Nanobody edits against a DUF427 domain-containing protein

The target is a DUF427 domain-containing protein from Kitasatospora.

Target sequence: MSSDSLSPHHVAPAQQAGSPVRLEIGGGRVTVWSGETLLADSRRVVLVHEGRHPVRYYLPREDVRTELLDVAETESYCPYKGTAVHFALRADGAHADAVAWSYPTPLPGMEPLAELVAFYQERTRLVAEGF

Starting nanobody, numbered sequentially along the chain: QVQLQESGGGLVQPGGSLRLSCAASGRIRRIFMMSWFRQAPGKEREFVAVAFWRSGNTFYADSVQGRFTVSRDDAKNTVYLQMNSLKPEDTAVYYCAILVQDSDGEWGAYWGQGTQVTVSS

Predicted starting complex, target first:
């Protein structure tokens, strides 16, 4: 994970820092795969910008095949977004590396994240079209 | 379908201790985590602490690290916040939040109504 910019703990507050977290509604489509298995497919994508890090694609929970996921042992907290819950592929067990995360109890200012799921692009194949 | 009951708040002198409880009930298949937040008058709600259910791991806000301890009772679906060395700055309404998988298999976050903690000499 040479450039893991995904982290619940590294984002500056939108109103205070030079690298604020910004949310943007994307008009494109994102699909997420593990091998030949589709994990998610959404046209209601929220783009999350965190300073100079690559954009992260957050997808509504109803567009994610959550039956294929289980809560992973990875646990983390971000001072700007809140407590992250991480998910591994259910078939791989909870001790496996997480492939996704969410912020189900987000801090003030990040409320749109509560029902969204993001995926680790180094551990999945994420295809973004029309962005 | 899921209810949270906080208790244990009250008035305490600086340097004192309180123990808050948050009990979850209702249609719960499993609990992923329970968290504490607080909101002081005129301020935004802030994170205090979280307990993850499977691992038992905890995380704390910097402002309470070393003074507050989260613990849990799995049999009662309850999380506790032991607050030691209380300061006037800890005065707030304390809220508990829970992330659960309900009996229908869906994840959901639920919030309690809050319990008042007042630290005053």
């Amino acid at each position: 994970m040479s450039s893991d910019s995904l982290s619940p703990h590294h984002v500056a507050p939108a109103q205070q820092a030079g690298s604020p977290v910004r949310l943007e509604i994307g008009g494109g489509r994102v699909t997420v795969w593990s091998g030949e298995t589709l994990l998610a497919d959404s046209r209601r994508v929220v783009l999350v910008h965190e300073g100079r890090h690559p954009v992260r694609y957050y997808l509504p929970r109803e567009d994610v095949r959550t039956e294929l996921l289980d809560v992973a042992e990875t646990e983390s907290y971000c001072p700007y977004k809140g407590t992250a819950v991480h998910f591994a592929l259910r078939a791989d067990g909870a001790h496996a590396d997480a492939v996704a995360w969410s912020y189900p109890t987000p801090l003030p200012g990040m409320e749109p994240l509560a029902e969204l799921v993001a995926f680790y692009q180094e551990r999945t194949r994420l295809v973004a079209e029309g962005f | 379908q899921v209810q949270l009951q906080e208790s244990g708040g009250g008035l305490v002198q600086p340097g004192g201790s309180l123990r808050l409880s948050c009990a979850a009930s209702g249609r719960i298949r499993r609990i992923f985590m329970m968290s504490w937040f607080r909101q002081a008058p005129g301020k935004e709600r802030e994170f205090v602490a979280v307990a993850f259910w499977r691992s038992g791991n905890t995380f704390y806000a910097d402002s309470v690290q070393g003074r507050f301890t989260v613990s849990r009772d799995d049999a009662k679906n309850t999380v506790y916040l032991q607050m030691n060395s209380l300061k006037p700055e800890d005065t707030a309404v304390y809220y508990c939040a829970i992330l659960v998988q309900d009996s229908d298999g869906e994840w959901g976050a639920y919030w309690g109504q809050g319990t008042q903690v007042t630290v005053s000499s």

All structures and binding outcomes here were computed, and none was tested experimentally.

Variant 1. The edit was p.Leu99Trp, in CDR3. Leu99 had no contacts to rely on, since the starting nanobody could not be placed confidently on the target. The edit was predicted to stabilize the complex greatly, and this became the working design. Trp99 rested against the target's Val85, Phe87 and Pro104. Its broad aromatic ring probably covered this nonpolar patch better than leucine could.

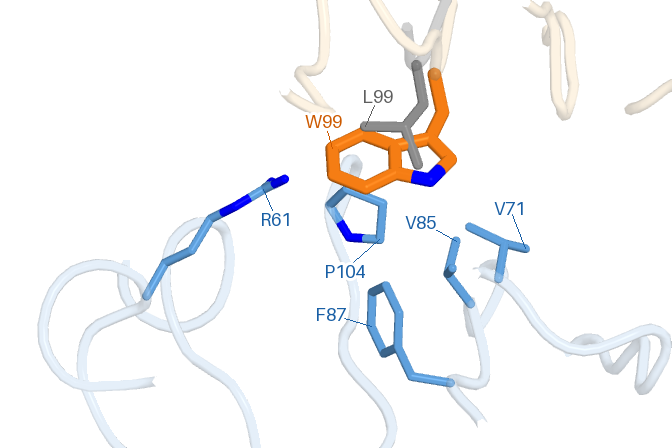
The p.Leu99Trp edit near target Val85, Phe87 and Pro104, with the old side chain gray, the new one orange and target residues blue. These views use one predicted model apiece and draw its polar contacts as dashes; a bond that most other predictions lack is treated as absent in the text.

Variant 2. Two CDR3 edits came together, p.Trp99Gln and p.Ala109Val. Trp99 had covered the nonpolar patch, and Ala109 had touched the target's Pro104. A large destabilization was predicted, so both were dropped. The nanobody no longer had a dependable binding position. Polar glutamine may have suited the patch poorly, or valine may have crowded the proline.

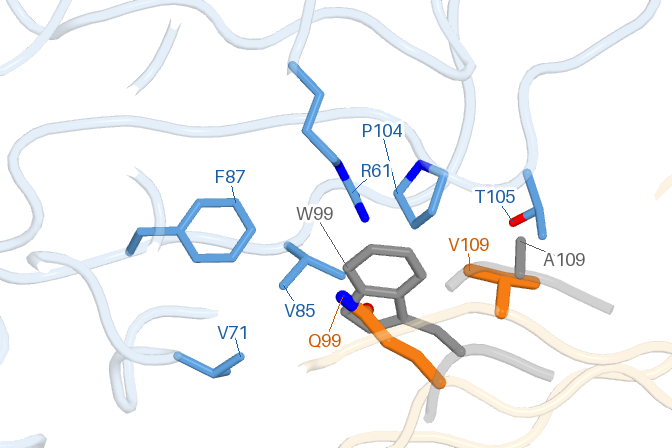
The p.Trp99Gln and p.Ala109Val edits with target Val85, Phe87, Pro104 and Thr105.

Variant 3. This paired p.Phe32Asn in CDR1 with p.Asn57Ser in CDR2. Phe32 had lain against the target's Val71 and Val85, while Asn57 had hydrogen-bonded to its Glu75. The pair was predicted to destabilize the complex and was discarded. Ser57 kept the hydrogen bond, but Asn32 only grazed the valines, and the nanobody's Ala109 lost target Pro104. Weaker nonpolar packing at 32 seemed the likelier cause.

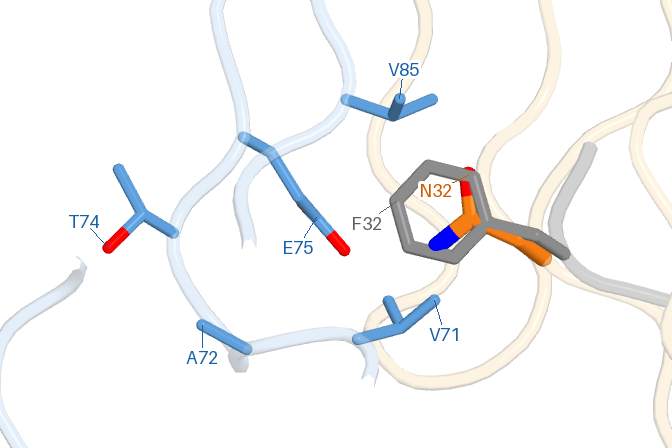
The p.Phe32Asn edit beside target Val71, Glu75 and Val85.

Variant 4. The single edit p.Phe32Leu replaced the ring that had spanned target Val71 and Val85. The complex was predicted to be less stable, so phenylalanine stayed. Leu32 reached only Val71. Elsewhere, nanobody Val50 gained target Thr83, but Phe59 and Ala109 lost target Tyr77 and Pro104, respectively. Being hydrophobic was apparently not enough at 32, and shape probably mattered too.

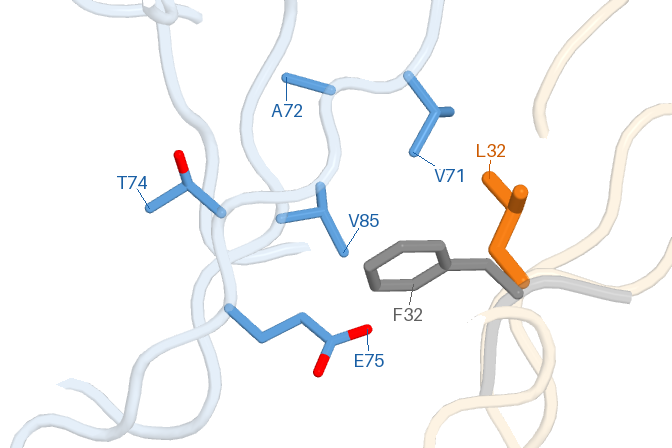
The p.Phe32Leu edit beside target Val71, Glu75 and Val85.

Variant 5. Here p.Phe32Ile was combined with p.Ser35Asp, both in CDR1. Phe32 had touched the two target valines, and Ser35 had made no consistent contact. Together they were predicted to stabilize the complex, and both entered the working design. Ile32 held both valines, while Asp35 hydrogen-bonded to the target's Thr83 and Thr105. Nanobody Phe37, Val50 and Ala97 also settled against target Leu107, Thr83 and Thr105, respectively. A carboxylate is a good partner for threonine hydroxyls, which could explain the gain, though neither edit was tried alone.

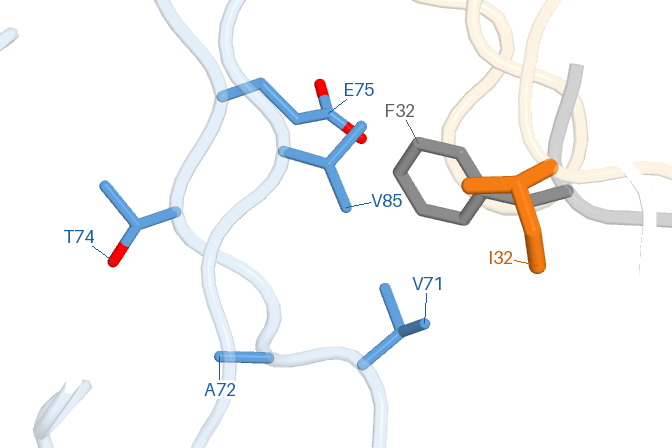
The p.Phe32Ile edit beside target Val71, Glu75 and Val85.

Variant 6. The edits p.Trp99Leu and p.Trp107Asn replaced two CDR3 tryptophans. Trp99 had contacted target Val71, Val85, Phe87 and Pro104, and Trp107 had also leaned on Val71. The prediction was a destabilized complex, and neither edit was kept. Leu99 retained only Val85 and Pro104, while Asn107 merely brushed the target's Arg61 and Phe87. Losing two large rings probably left this surface less well covered.

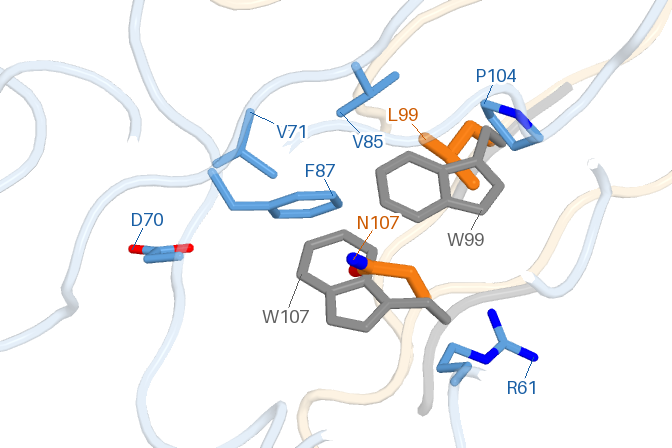
The p.Trp99Leu and p.Trp107Asn edits with target Arg61, Val71, Val85, Phe87 and Pro104.

Variant 7. Next came p.Asn57Leu and p.Ala109His. Asn57 had hydrogen-bonded to target Glu75, and Ala109 had sat against target Pro104. This combination was predicted to destabilize the complex severely and was set aside. No reliable docking arrangement emerged. Leucine's side chain cannot donate a hydrogen bond, and histidine may have been too bulky beside the proline, so either could have been responsible.

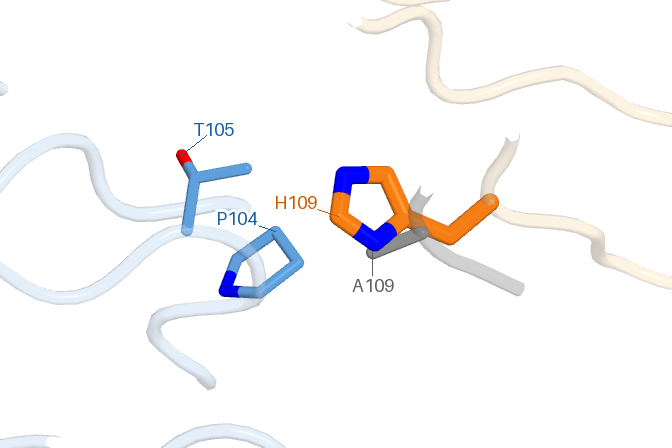
The p.Ala109His edit next to target Pro104 and Thr105.

Variant 8. Both p.Phe52Asp and p.Asn57Tyr lay in CDR2. Phe52 had pressed against the target's Glu75 and Thr83, and Asn57 had bonded to the same glutamate. Predicted stability fell sharply, leaving the working design unchanged. The model could not settle on a binding position. Aspartate would remove the ring and put a negative charge near Glu75, while tyrosine might not fit where asparagine had.

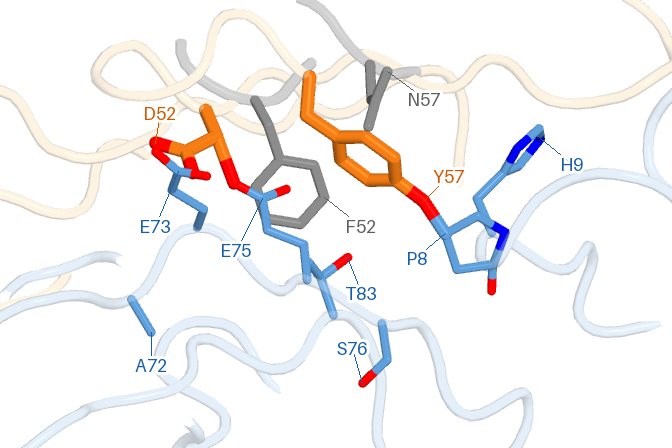
The p.Phe52Asp and p.Asn57Tyr edits around target Glu73, Glu75 and Thr83.

Variant 9. The CDR2 edits p.Val50Leu and p.Phe59Ile changed a valine that had touched target Thr83 and a ring that had touched target Glu75 and Tyr77. They were predicted to destabilize the complex and were not retained. Leu50 reached both Thr83 and Tyr77, Ile59 kept only Tyr77, and the backbone of nanobody Trp107 gained a hydrogen bond to target Arg61. These mixed changes did not clearly explain the result.

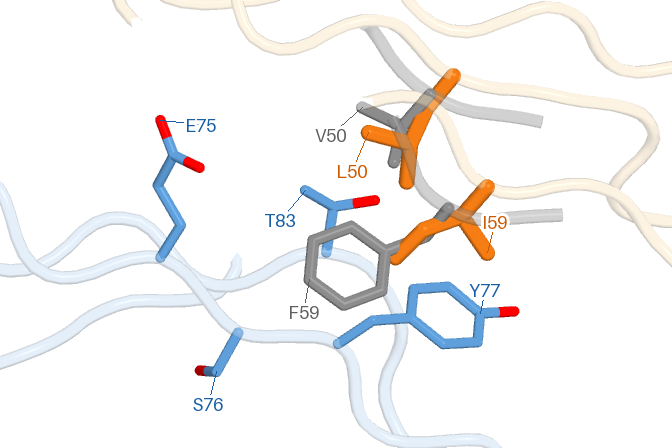
The p.Val50Leu and p.Phe59Ile edits near target Glu75, Tyr77 and Thr83.

Variant 10. This combined p.Phe52Asn with p.Phe59Val. Both rings had contacted target Glu75, with Phe52 also on Thr83 and Phe59 on Tyr77. A much less stable complex was predicted, and the pair was rejected. The nanobody's placement became uncertain again. As in variant 8, a small polar residue had replaced Phe52, suggesting that its ring mattered, although a second edit clouded both cases.

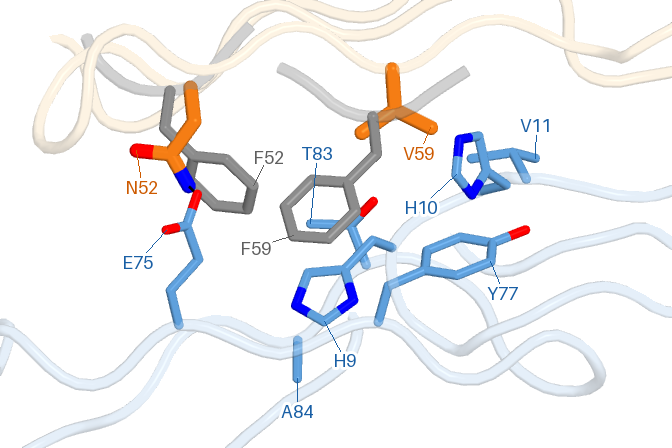
The p.Phe52Asn and p.Phe59Val edits near target Glu75, Tyr77 and Thr83.

Variant 11. The edits were p.Phe59Asp and p.Trp99Phe. Phe59 had lain against target Glu75 and Tyr77, and Trp99 against Val71, Val85, Phe87 and Pro104. The pair was predicted to stabilize the complex substantially and joined the working design. Phe99 kept all of its predecessor's partners but Val71, whereas Asp59 made no lasting contact. The nanobody's Trp107 backbone bonded to target Arg61, and its Val50 eased off target Thr83. The smaller ring may have seated better, but the contacts alone did not explain so large a gain.

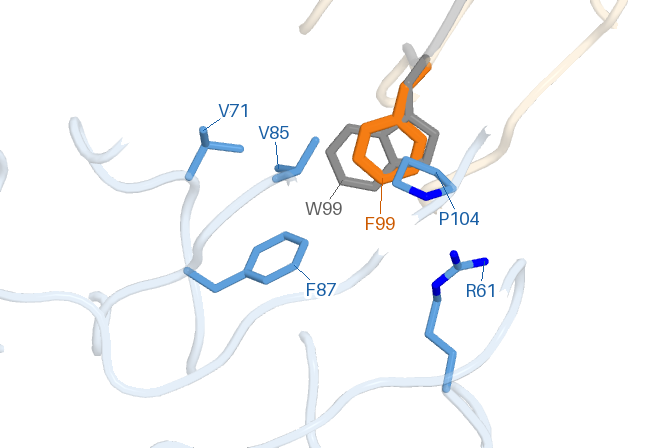
The p.Trp99Phe edit with target Arg61, Val71, Val85, Phe87 and Pro104.

Variant 12. Here p.Phe52Val accompanied p.Phe99Tyr. Phe52 had covered target Glu75 and Thr83, and Phe99 the patch of Val85, Phe87 and Pro104. The complex was predicted to lose stability, so both phenylalanines remained. Tyr99 touched the same patch, but Val52 reached only Glu75, and nanobody Asp35 lost its hydrogen bond to Thr83. Loosening around that threonine was a plausible cause, though tyrosine's hydroxyl could also have contributed.

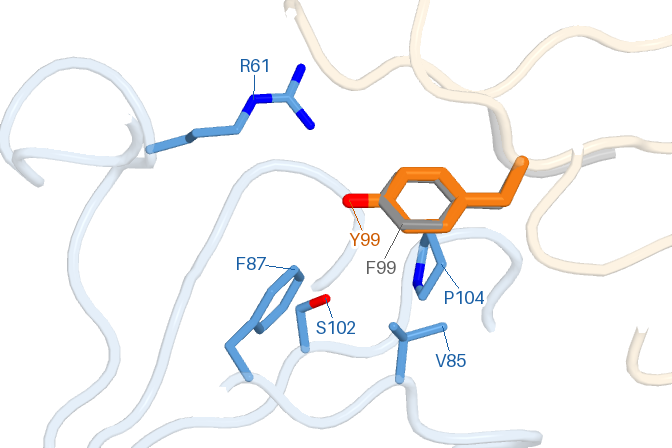
The p.Phe99Tyr edit with target Val85, Phe87, Ser102 and Pro104.

Variant 13. The CDR1 edit p.Arg30Trp came with p.Phe99Leu. Arg30 had formed a salt bridge with target Asp70, and Phe99 had occupied the nonpolar patch. They were predicted to destabilize the complex greatly and were dropped. Trp30 traded the salt bridge for contact with target Val71, and Leu99 again missed Phe87. Nanobody Asp35 and Phe37 also lost target Thr83 and Leu107, respectively. Removing both a charge pair and a ring probably loosened the wider interface.

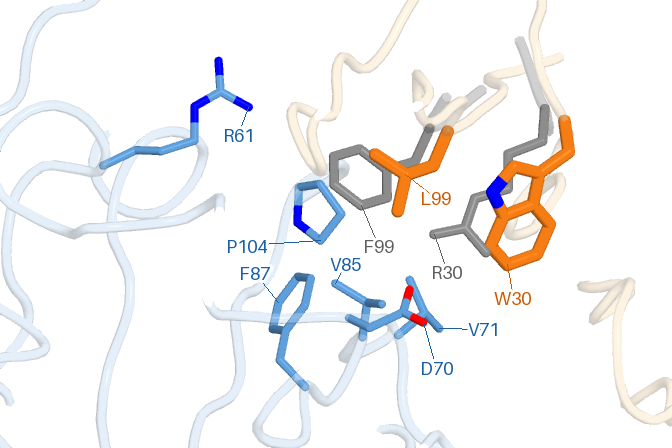
The p.Arg30Trp and p.Phe99Leu edits with target Asp70, Val71, Val85, Phe87 and Pro104.

Variant 14. On its own, p.Phe99Pro replaced the ring lying on target Val85, Phe87 and Pro104. The predicted destabilization was large, and Phe99 was kept. Pro99 did not reach Phe87, while nanobody Met33 and Arg45 lost target Pro104 and Pro108, respectively. Proline is short and restricts the backbone, so it may have both uncovered the patch and distorted CDR3.

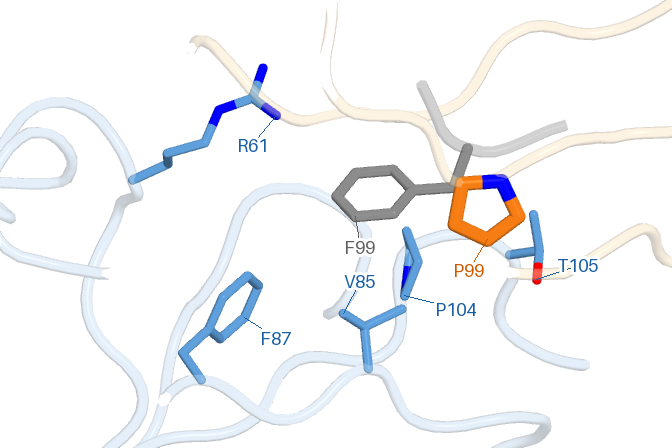
The p.Phe99Pro edit with target Val85, Phe87 and Pro104.

Variant 15. This joined p.Met33Leu in CDR1 with the reversion p.Asp59Phe. Met33 had touched target Thr83, Val85, Pro104 and Thr105, while Asp59 had no regular partner. Predicted stability was essentially unchanged, and the working design stood. Leu33 kept only Thr83 and Val85, and Phe59 regained target Tyr77. Nanobody Val50 returned to Thr83, but Trp107 lost its backbone bond to target Arg61. Gains and losses may have cancelled.

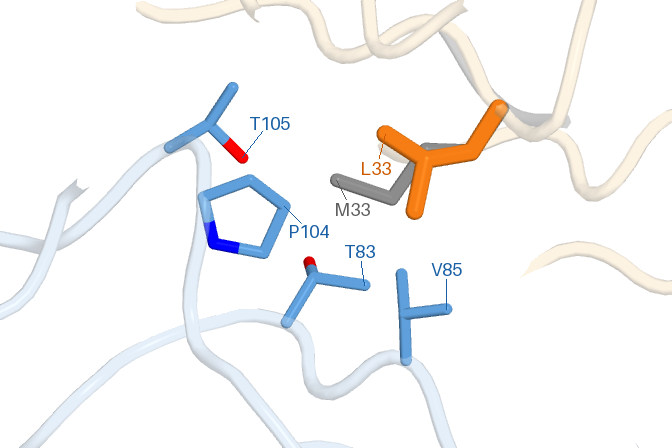
The p.Met33Leu edit among target Thr83, Val85, Pro104 and Thr105.

Variant 16. The edit p.Val50Tyr enlarged a CDR2 residue that had only skimmed target Thr83. It was predicted neither to stabilize nor to destabilize the complex appreciably, and was not adopted. Tyr50 lay against target Tyr77 and Thr83, while the nanobody's Trp107 backbone lost its bond to Arg61. There seemed to be room for a ring here, but no net benefit.

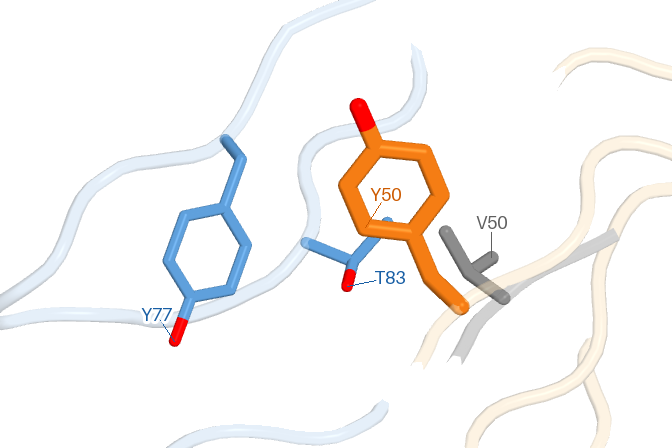
The p.Val50Tyr edit beside target Tyr77 and Thr83.

The best design overall was variant 11, carrying p.Phe32Ile, p.Ser35Asp, p.Phe59Asp and p.Leu99Phe relative to the start. It had a confidently modelled interface and was predicted to form a far more stable complex than the starting nanobody.

Final sequence: QVQLQESGGGLVQPGGSLRLSCAASGRIRRIIMMDWFRQAPGKEREFVAVAFWRSGNTDYADSVQGRFTVSRDDAKNTVYLQMNSLKPEDTAVYYCAIFVQDSDGEWGAYWGQGTQVTVSS

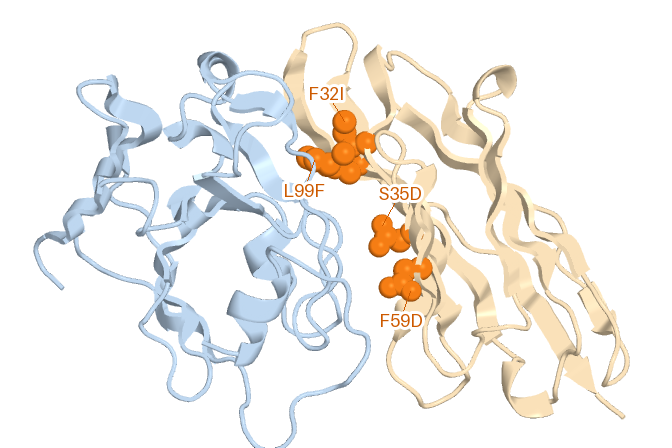
The whole final complex, with the target pale blue, the nanobody pale orange and side chains that differ from the start as orange spheres.

For this target, the predictions most clearly favored an aromatic residue at nanobody position 99, covering target Val85, Phe87 and Pro104. The best design used phenylalanine. They also favored a nonpolar residue at 32 that reached both target Val71 and Val85, as isoleucine and phenylalanine did. Isoleucine was favored together with Asp35, which bonded to target Thr83 and Thr105.

With less certainty, since they were changed only in pairs, the predictions favored keeping nanobody Phe52 against target Glu75 and Thr83, a small hydrogen-bond donor at 57 for Glu75, Arg30 opposite Asp70, Trp107 near Arg61 and Phe87, and a small Ala109 beside Pro104. Positions 33, 50 and 59 appeared more tolerant. The clearest things to avoid were proline or leucine at 99 and leucine at 32, followed by small polar residues in place of the contacting rings at 32, 52, 99 and 107.